# Mutating a minibinder against a Bacillota site-specific integrase

The target was a site-specific integrase from Bacillota, possibly just one domain of it.

Target sequence: MQIETFVKDFEEFLIKEGKMQKTIISYTGDVKMFLEFLNSKGVTFDGNLTRFYITAYKEHLIKENYTISTINKKINSLHSFNQY

Starting minibinder sequence: SLSKKEVERYKKLGDKYLKKAIKTLDPKYLQKAGKYYNKVMKYASKPLREELDERLDKAAVKVLLNHPPAN

The two are predicted to dock like this:
């Protein structure tokens, strides 16, 4: 299944929850980046089990020299994605 | 709902594929392990859920970040 489909489904959920547009753009962008990371590592996201890839993604972001603040923000977006 | 025996079988399958994922560094086995553990999560106690999550997190780090690069 394509990354865009999962991102759009999450976007629609955030709209139904009444989230502000800035929040929707921020969360969906973070989720897209995460799913692209998984794809680059040979993991095809199937709608399940994203929560246990988070530590690997966090270490990847550290290696890419993101700030701790940015990493924490991106991980928080993924927690919302994993719970919807 | 799953019987107690079916839950135990899914946990064993998850354990099997987790070991295989770590041995081979092949993410397809990591995904299989995760699918079986997820079936267990619905019926697991909080300590067991936390243990299985930790196992999957550690395996994911090992498999995804130490995966030999494709040539």
């Amino acid at each position: 299944m394509q990354i865009e489909t999962f991102v759009k489904d999450f976007e629609e959920f955030l709209i139904k929850e009444g989230k502000m547009q800035k929040t929707i753009i921020s969360y969906t962008g973070d989720v897209k980046m995460f799913l692209e990371f998984l794809n680059s590592k040979g993991v095809t996201f199937d709608g399940n089990l994203t929560r246990f890839y988070i530590t690997a993604y966090k270490e990847h972001l550290i290696k890419e020299n993101y700030t701790i603040s940015t990493i924490n923000k991106k991980i928080n977006s993924l927690h919302s994605f994993n719970q919807y | 709902s799953l019987s107690k025996k079916e839950v135990e079988r899914y946990k064993k399958l998850g354990d099997k594929y987790l070991k295989k994922a770590i041995k081979t560094l092949d993410p397809k086995y990591l995904q299989k392990a995760g699918k079986y553990y997820n079936k267990v999560m619905k019926y697991a106690s909080k300590p067991l859920r936390e243990e299985l999550d930790e196992r999957l997190d550690k395996a994911a780090v090992k498999v995804l970040l130490n995966h030999p690069p494709a040539n």

All structures and binding effects described here, however plausible, were computed rather than measured.

1. L65I changed a leucine in binder helix 3 that lay against the target's F37, E59 and H60. Predicted affinity was essentially unchanged, and the starting design remained the incumbent. Isoleucine kept those neighbors and also reached target A56 and K63. The site apparently accepted either aliphatic shape, and the extra contacts brought no clear benefit.

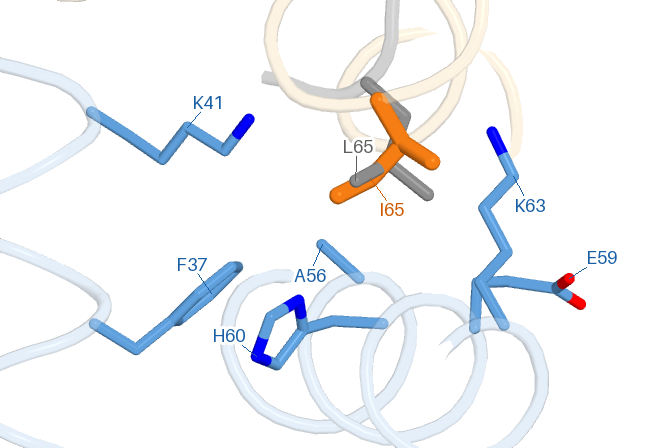
L65I beside target F37, K41, A56, E59, H60 and K63, with the old side chain in gray, the new one in orange and target residues in blue. Each close-up shows one of several predicted models, with close polar atoms joined by dashes; the text goes by what most predictions agree on, which may be fewer bonds.

2. L30A shortened a leucine in binder helix 2 that rested on target F52. The variant was inferior by the score. It could not be placed reliably on the target, but a methyl group probably covered too little of the aromatic ring to replace leucine.

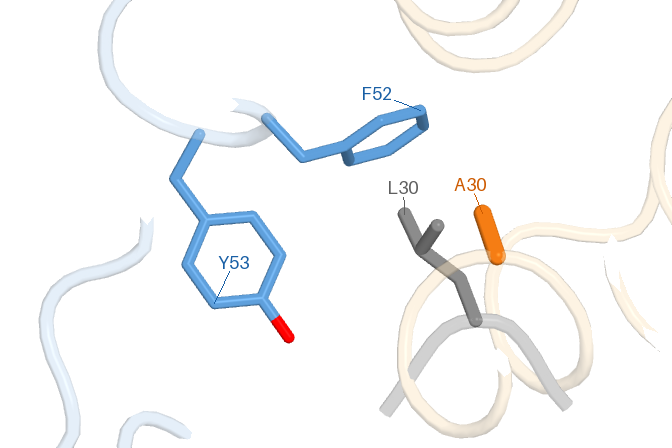
L30A with target F52 and Y53.

3. V61Y put an aromatic ring in binder helix 3, where valine had touched target E59. Predicted affinity decreased. No dependable binding geometry emerged, so it was only an inference that tyrosine was too bulky for the space valine had occupied.

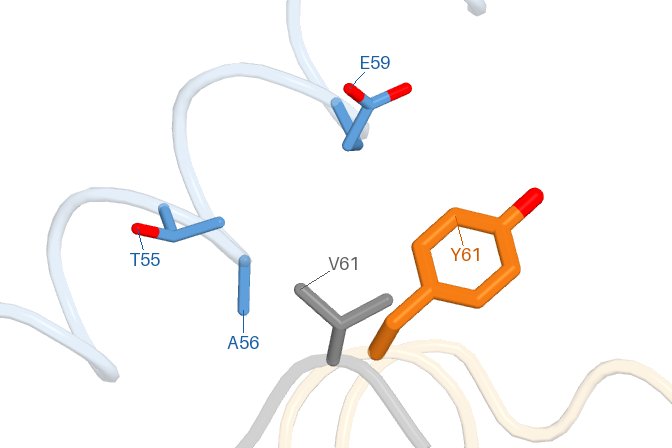
V61Y with target T55, A56 and E59.

4. L64N replaced the helix 3 leucine that sat against the target's Y53 and A56. The mutation was predicted to destabilize the complex greatly, and the binder's position became uncertain. Asparagine is close to leucine in size, which pointed to polarity as the likely problem: burying an amide is costly unless it finds hydrogen-bond partners.

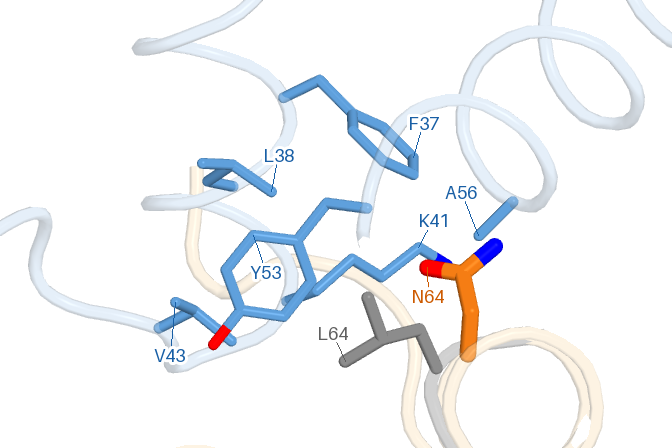
L64N, laid onto the earlier design's pose, with target F37, L38, K41, V43, Y53 and A56.

5. L65Y exchanged the binder leucine next to target F37, E59 and H60 for tyrosine. The modelled interface deteriorated, leaving no trustworthy arrangement to inspect. Since isoleucine had been tolerated, the position seemed to suit a medium aliphatic group better than a long, rigid ring with a polar tip.

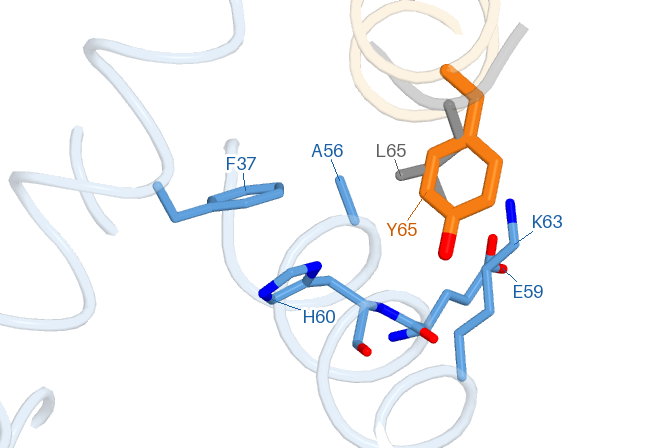
L65Y with target F37, A56, E59, H60 and K63.

6. L56Y altered another helix 3 leucine, this one in contact with target F52. By the score, it was inferior to the incumbent. Aromatic rings can stack favorably, but they need the right spacing and angle. The tyrosine may have lacked room to do so, although the model was too uncertain to show this.

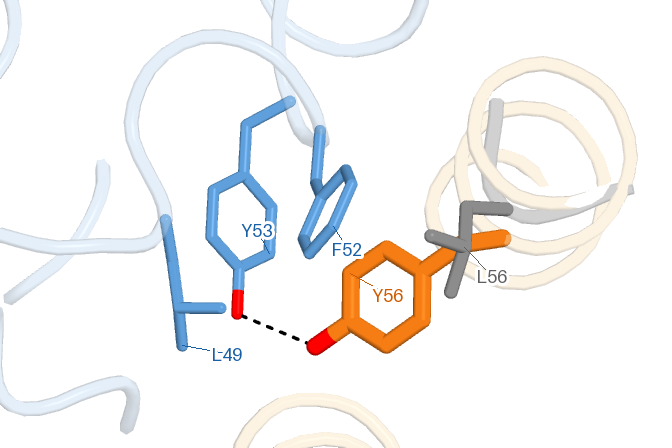
L56Y with target L49, F52 and Y53.

7. Q31W placed tryptophan in binder helix 2, where glutamine had only grazed the target's V43, T44 and Y53. Predicted affinity decreased, and the new contacts could not be assigned with confidence. The broad indole ring may have fitted this part of the surface poorly.

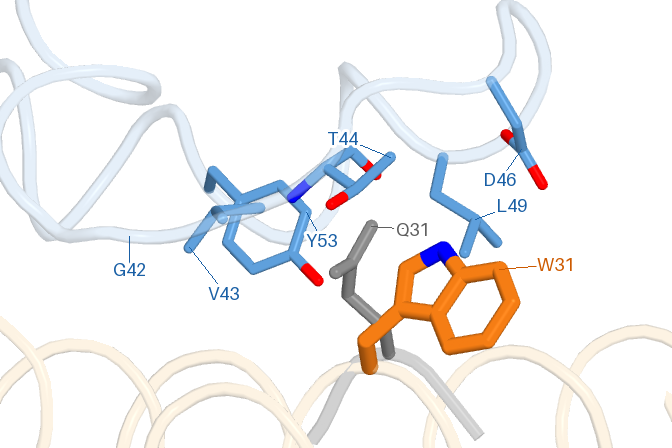
Q31W with target G42, V43, T44, D46, L49 and Y53.

8. L64Y substituted tyrosine for the binder leucine that met target Y53 and A56. This was predicted to destabilize the complex, and no convincing bound arrangement was found. Taken with L64N, the result suggested that the position needed both the nonpolar character and the moderate size of leucine.

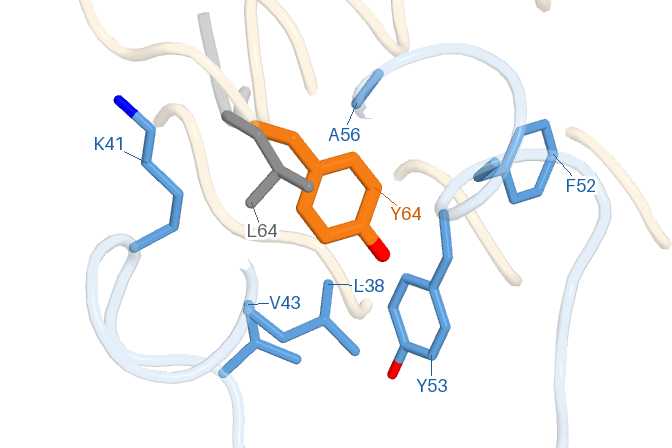
L64Y with target L38, K41, V43, F52, Y53 and A56.

9. K11Y changed a lysine in binder helix 1 that had no persistent contact with the target. The variant was superior by the score and became the incumbent. Tyrosine made no lasting contact either, so the interface did not explain the gain. An effect on the binder's own helix packing was one possibility.

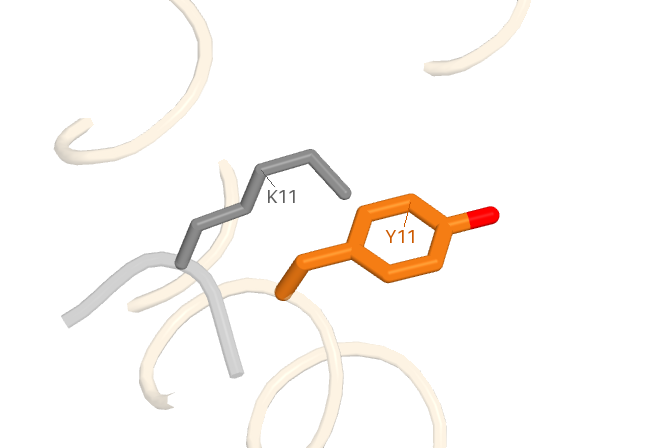
K11Y, with no target residue close enough to be drawn.

10. D53E lengthened an acidic side chain in binder helix 3 that lay against target R51 and formed a salt bridge with it. Predicted affinity increased, and the mutation was carried forward with K11Y. Glutamate still touched R51, but the salt bridge was no longer seen, so the contacts gave no clear reason. Glutamate's greater helix propensity or longer reach may have helped.

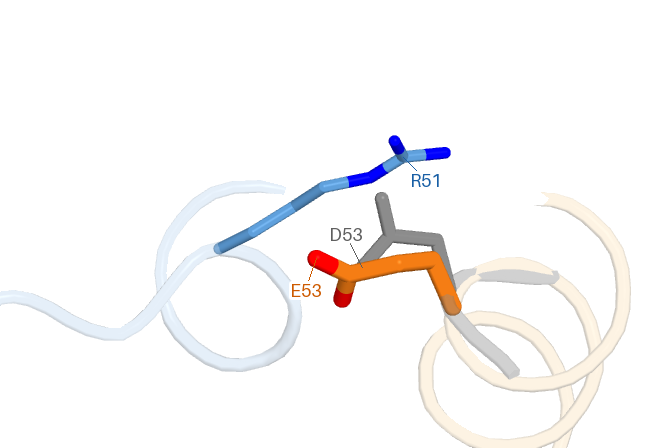
D53E with target R51.

11. H67W replaced a histidine in the binder loop after helix 3, which had no consistent partner on the target. The modelled interface deteriorated sharply. Tryptophan leaned on target K41 and made a backbone hydrogen bond to it, and binder L64 gained a backbone hydrogen bond to the same lysine. Meanwhile, target V43 lost its contact with binder P27 and met binder Q31 instead. The large ring may have nudged the binder into a poorer overall fit despite the new interactions.

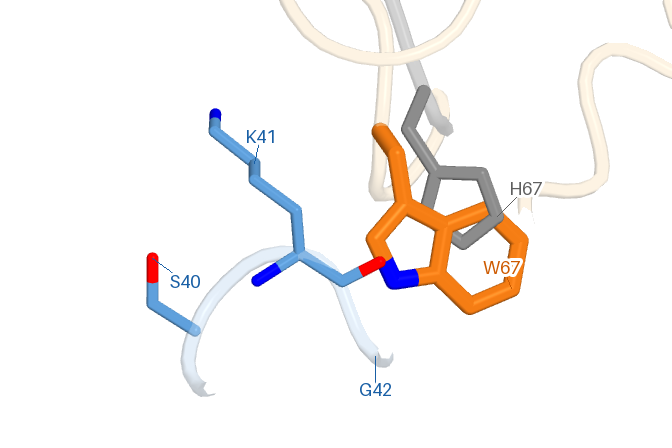
H67W with target S40, K41 and G42.

12. P27Y changed the proline early in binder helix 2 that nestled against G42 and V43 of a target loop. Predicted affinity decreased steeply. Tyrosine retained V43 and hydrogen-bonded to the backbone of target T44, but lost G42. Compact proline probably allowed a close approach to the glycine that the new bond could not make up for.

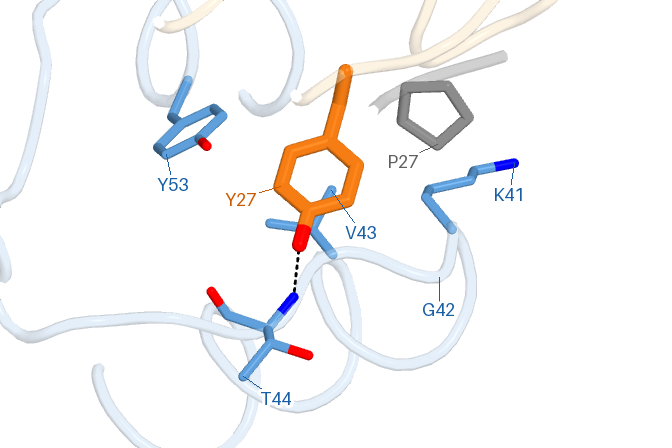
P27Y with target K41, G42, V43, T44 and Y53.

13. N38I put isoleucine in binder helix 2, in place of an asparagine that did not regularly touch the target. The modelled interface improved, and this variant took over as the incumbent. Isoleucine reached target L49, so the likely benefit was a new hydrophobic contact from a previously unused position.

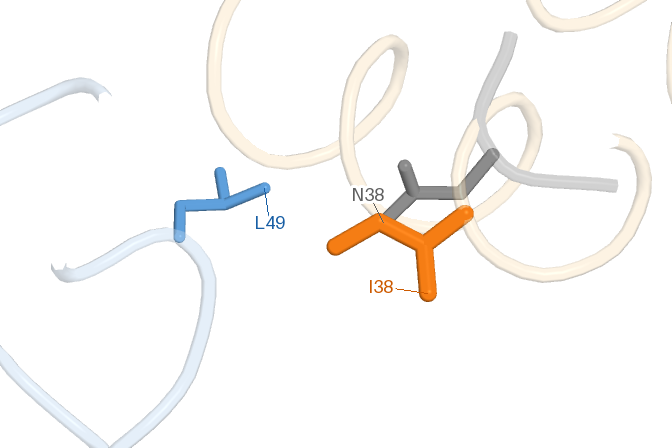
N38I with target L49.

14. Q31Y replaced the helix 2 glutamine, which in this incumbent hydrogen-bonded to the backbone of target T44. The mutation was predicted to stabilize the complex and was kept. Tyrosine lay against target D46 and L49 and formed a hydrogen bond to D46. Elsewhere, binder K35 gained contact with target N48, while binder V61 lost contact with target A56. A ring for packing and a hydroxyl for the aspartate plausibly suited this mixed surface. Tryptophan lacks that hydroxyl, although it had been tested in an earlier background.

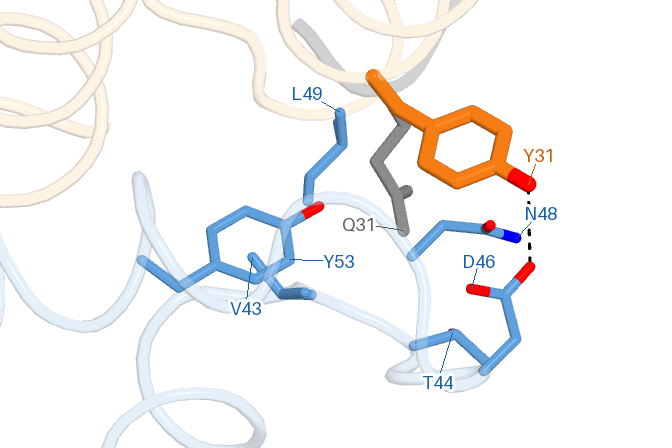
Q31Y with target V43, T44, D46, N48, L49 and Y53.

15. L56F introduced phenylalanine at the helix 3 leucine that contacted target F52. The variant was far inferior by the score. The ring touched both F52 and Y53 of the target, and binder I38 gained target N48 and F52. Binder K35 traded its contact with N48 for a salt bridge to target D46. However, binder D57 lost its salt bridge with target R51 and its contact with F52. As tyrosine had also been unfavorable here, aromatic bulk probably disturbed the fit around F52.

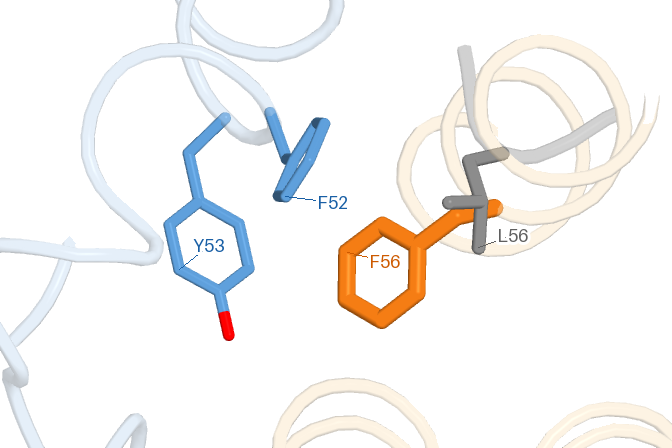
L56F with target F52 and Y53.

16. L64R placed arginine in helix 3, where the incumbent's leucine touched target V43, Y53 and A56. There was a large decrease in predicted affinity, with no well-defined binding mode. A long, charged side chain was presumably a poor match for this largely nonpolar patch, consistent with the asparagine and tyrosine results.

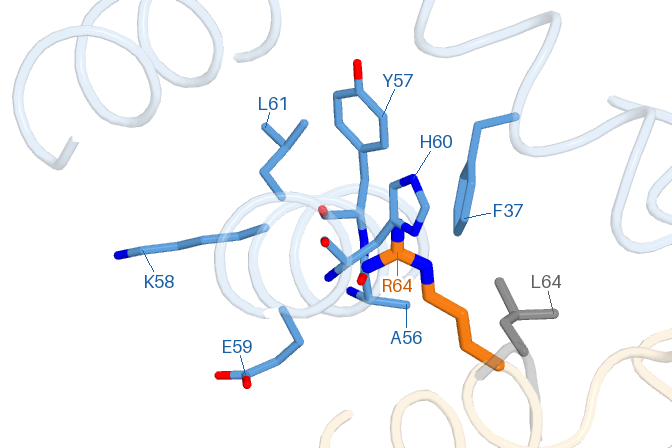
L64R, laid onto the earlier design's pose, with target F37, A56, Y57, K58, E59, H60 and L61.

17. P27Y was tested again, now alongside N38I/Q31Y, with the incumbent's proline still against target G42 and V43. It was predicted to destabilize the complex. Tyrosine touched only V43, without the earlier hydrogen bond. Contact with G42 disappeared in both backgrounds, supporting the idea that proline's shape mattered at this loop.

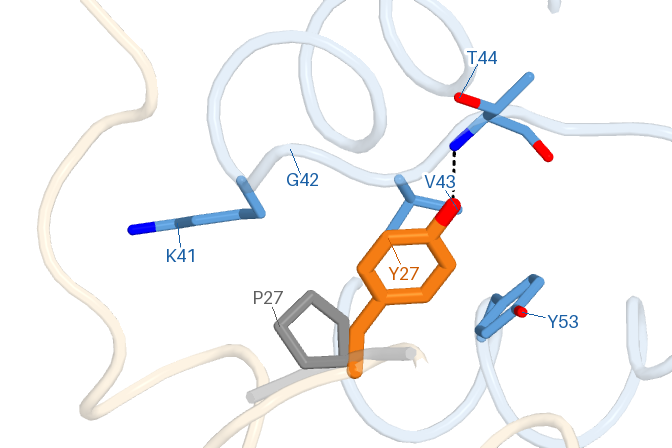
P27Y beside target K41, G42, V43, T44 and Y53.

The best design was variant 14, which carried K11Y/Q31Y/N38I/D53E. It was far superior to the starting design by the score, and its interface was predicted with confidence.

Final sequence: SLSKKEVERYYKLGDKYLKKAIKTLDPKYLYKAGKYYIKVMKYASKPLREELEERLDKAAVKVLLNHPPAN

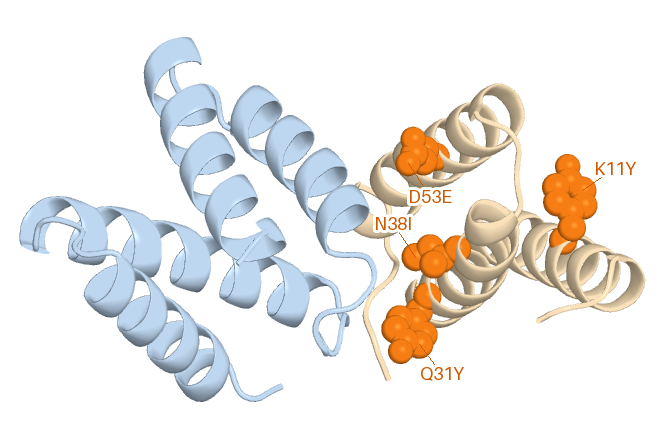
The whole final complex, with the target in pale blue, the binder in pale orange and the side chains that differ from the start as orange spheres.

The predictions favored aliphatic side chains of modest size along binder helix 3. Binder L56 and A60 covered target F52, and binder V61 met target T55 and E59. Binder L64 sat against target V43, Y53 and A56, and it tolerated none of the replacements tried. Binder L65 contacted target F37, E59, H60 and K63, and isoleucine did about as well there. Among the binder's acidic residues, D57 made a salt bridge with target R51 and a hydrogen bond to target T55. Glutamate was preferred to aspartate at binder position 53, where it ended up against target F52.

On binder helix 2, the predictions favored proline at 27 against target G42 and V43, leucine over alanine at 30, tyrosine at 31 for target D46 and L49, and isoleucine at 38 for L49. Binder K35 also touched target N48, while binder H67 hydrogen-bonded to the backbone of target K41. Tyrosine at binder position 11 helped without any evident target contact.

The changes to avoid, by these predictions, were aromatic replacements at binder positions 27, 56, 61, 64 and 65, tryptophan at 31 or 67, and polar or charged residues at 64. Added contacts alone were a poor guide, since several variants gained new ones while losing established ones and fell sharply in predicted affinity.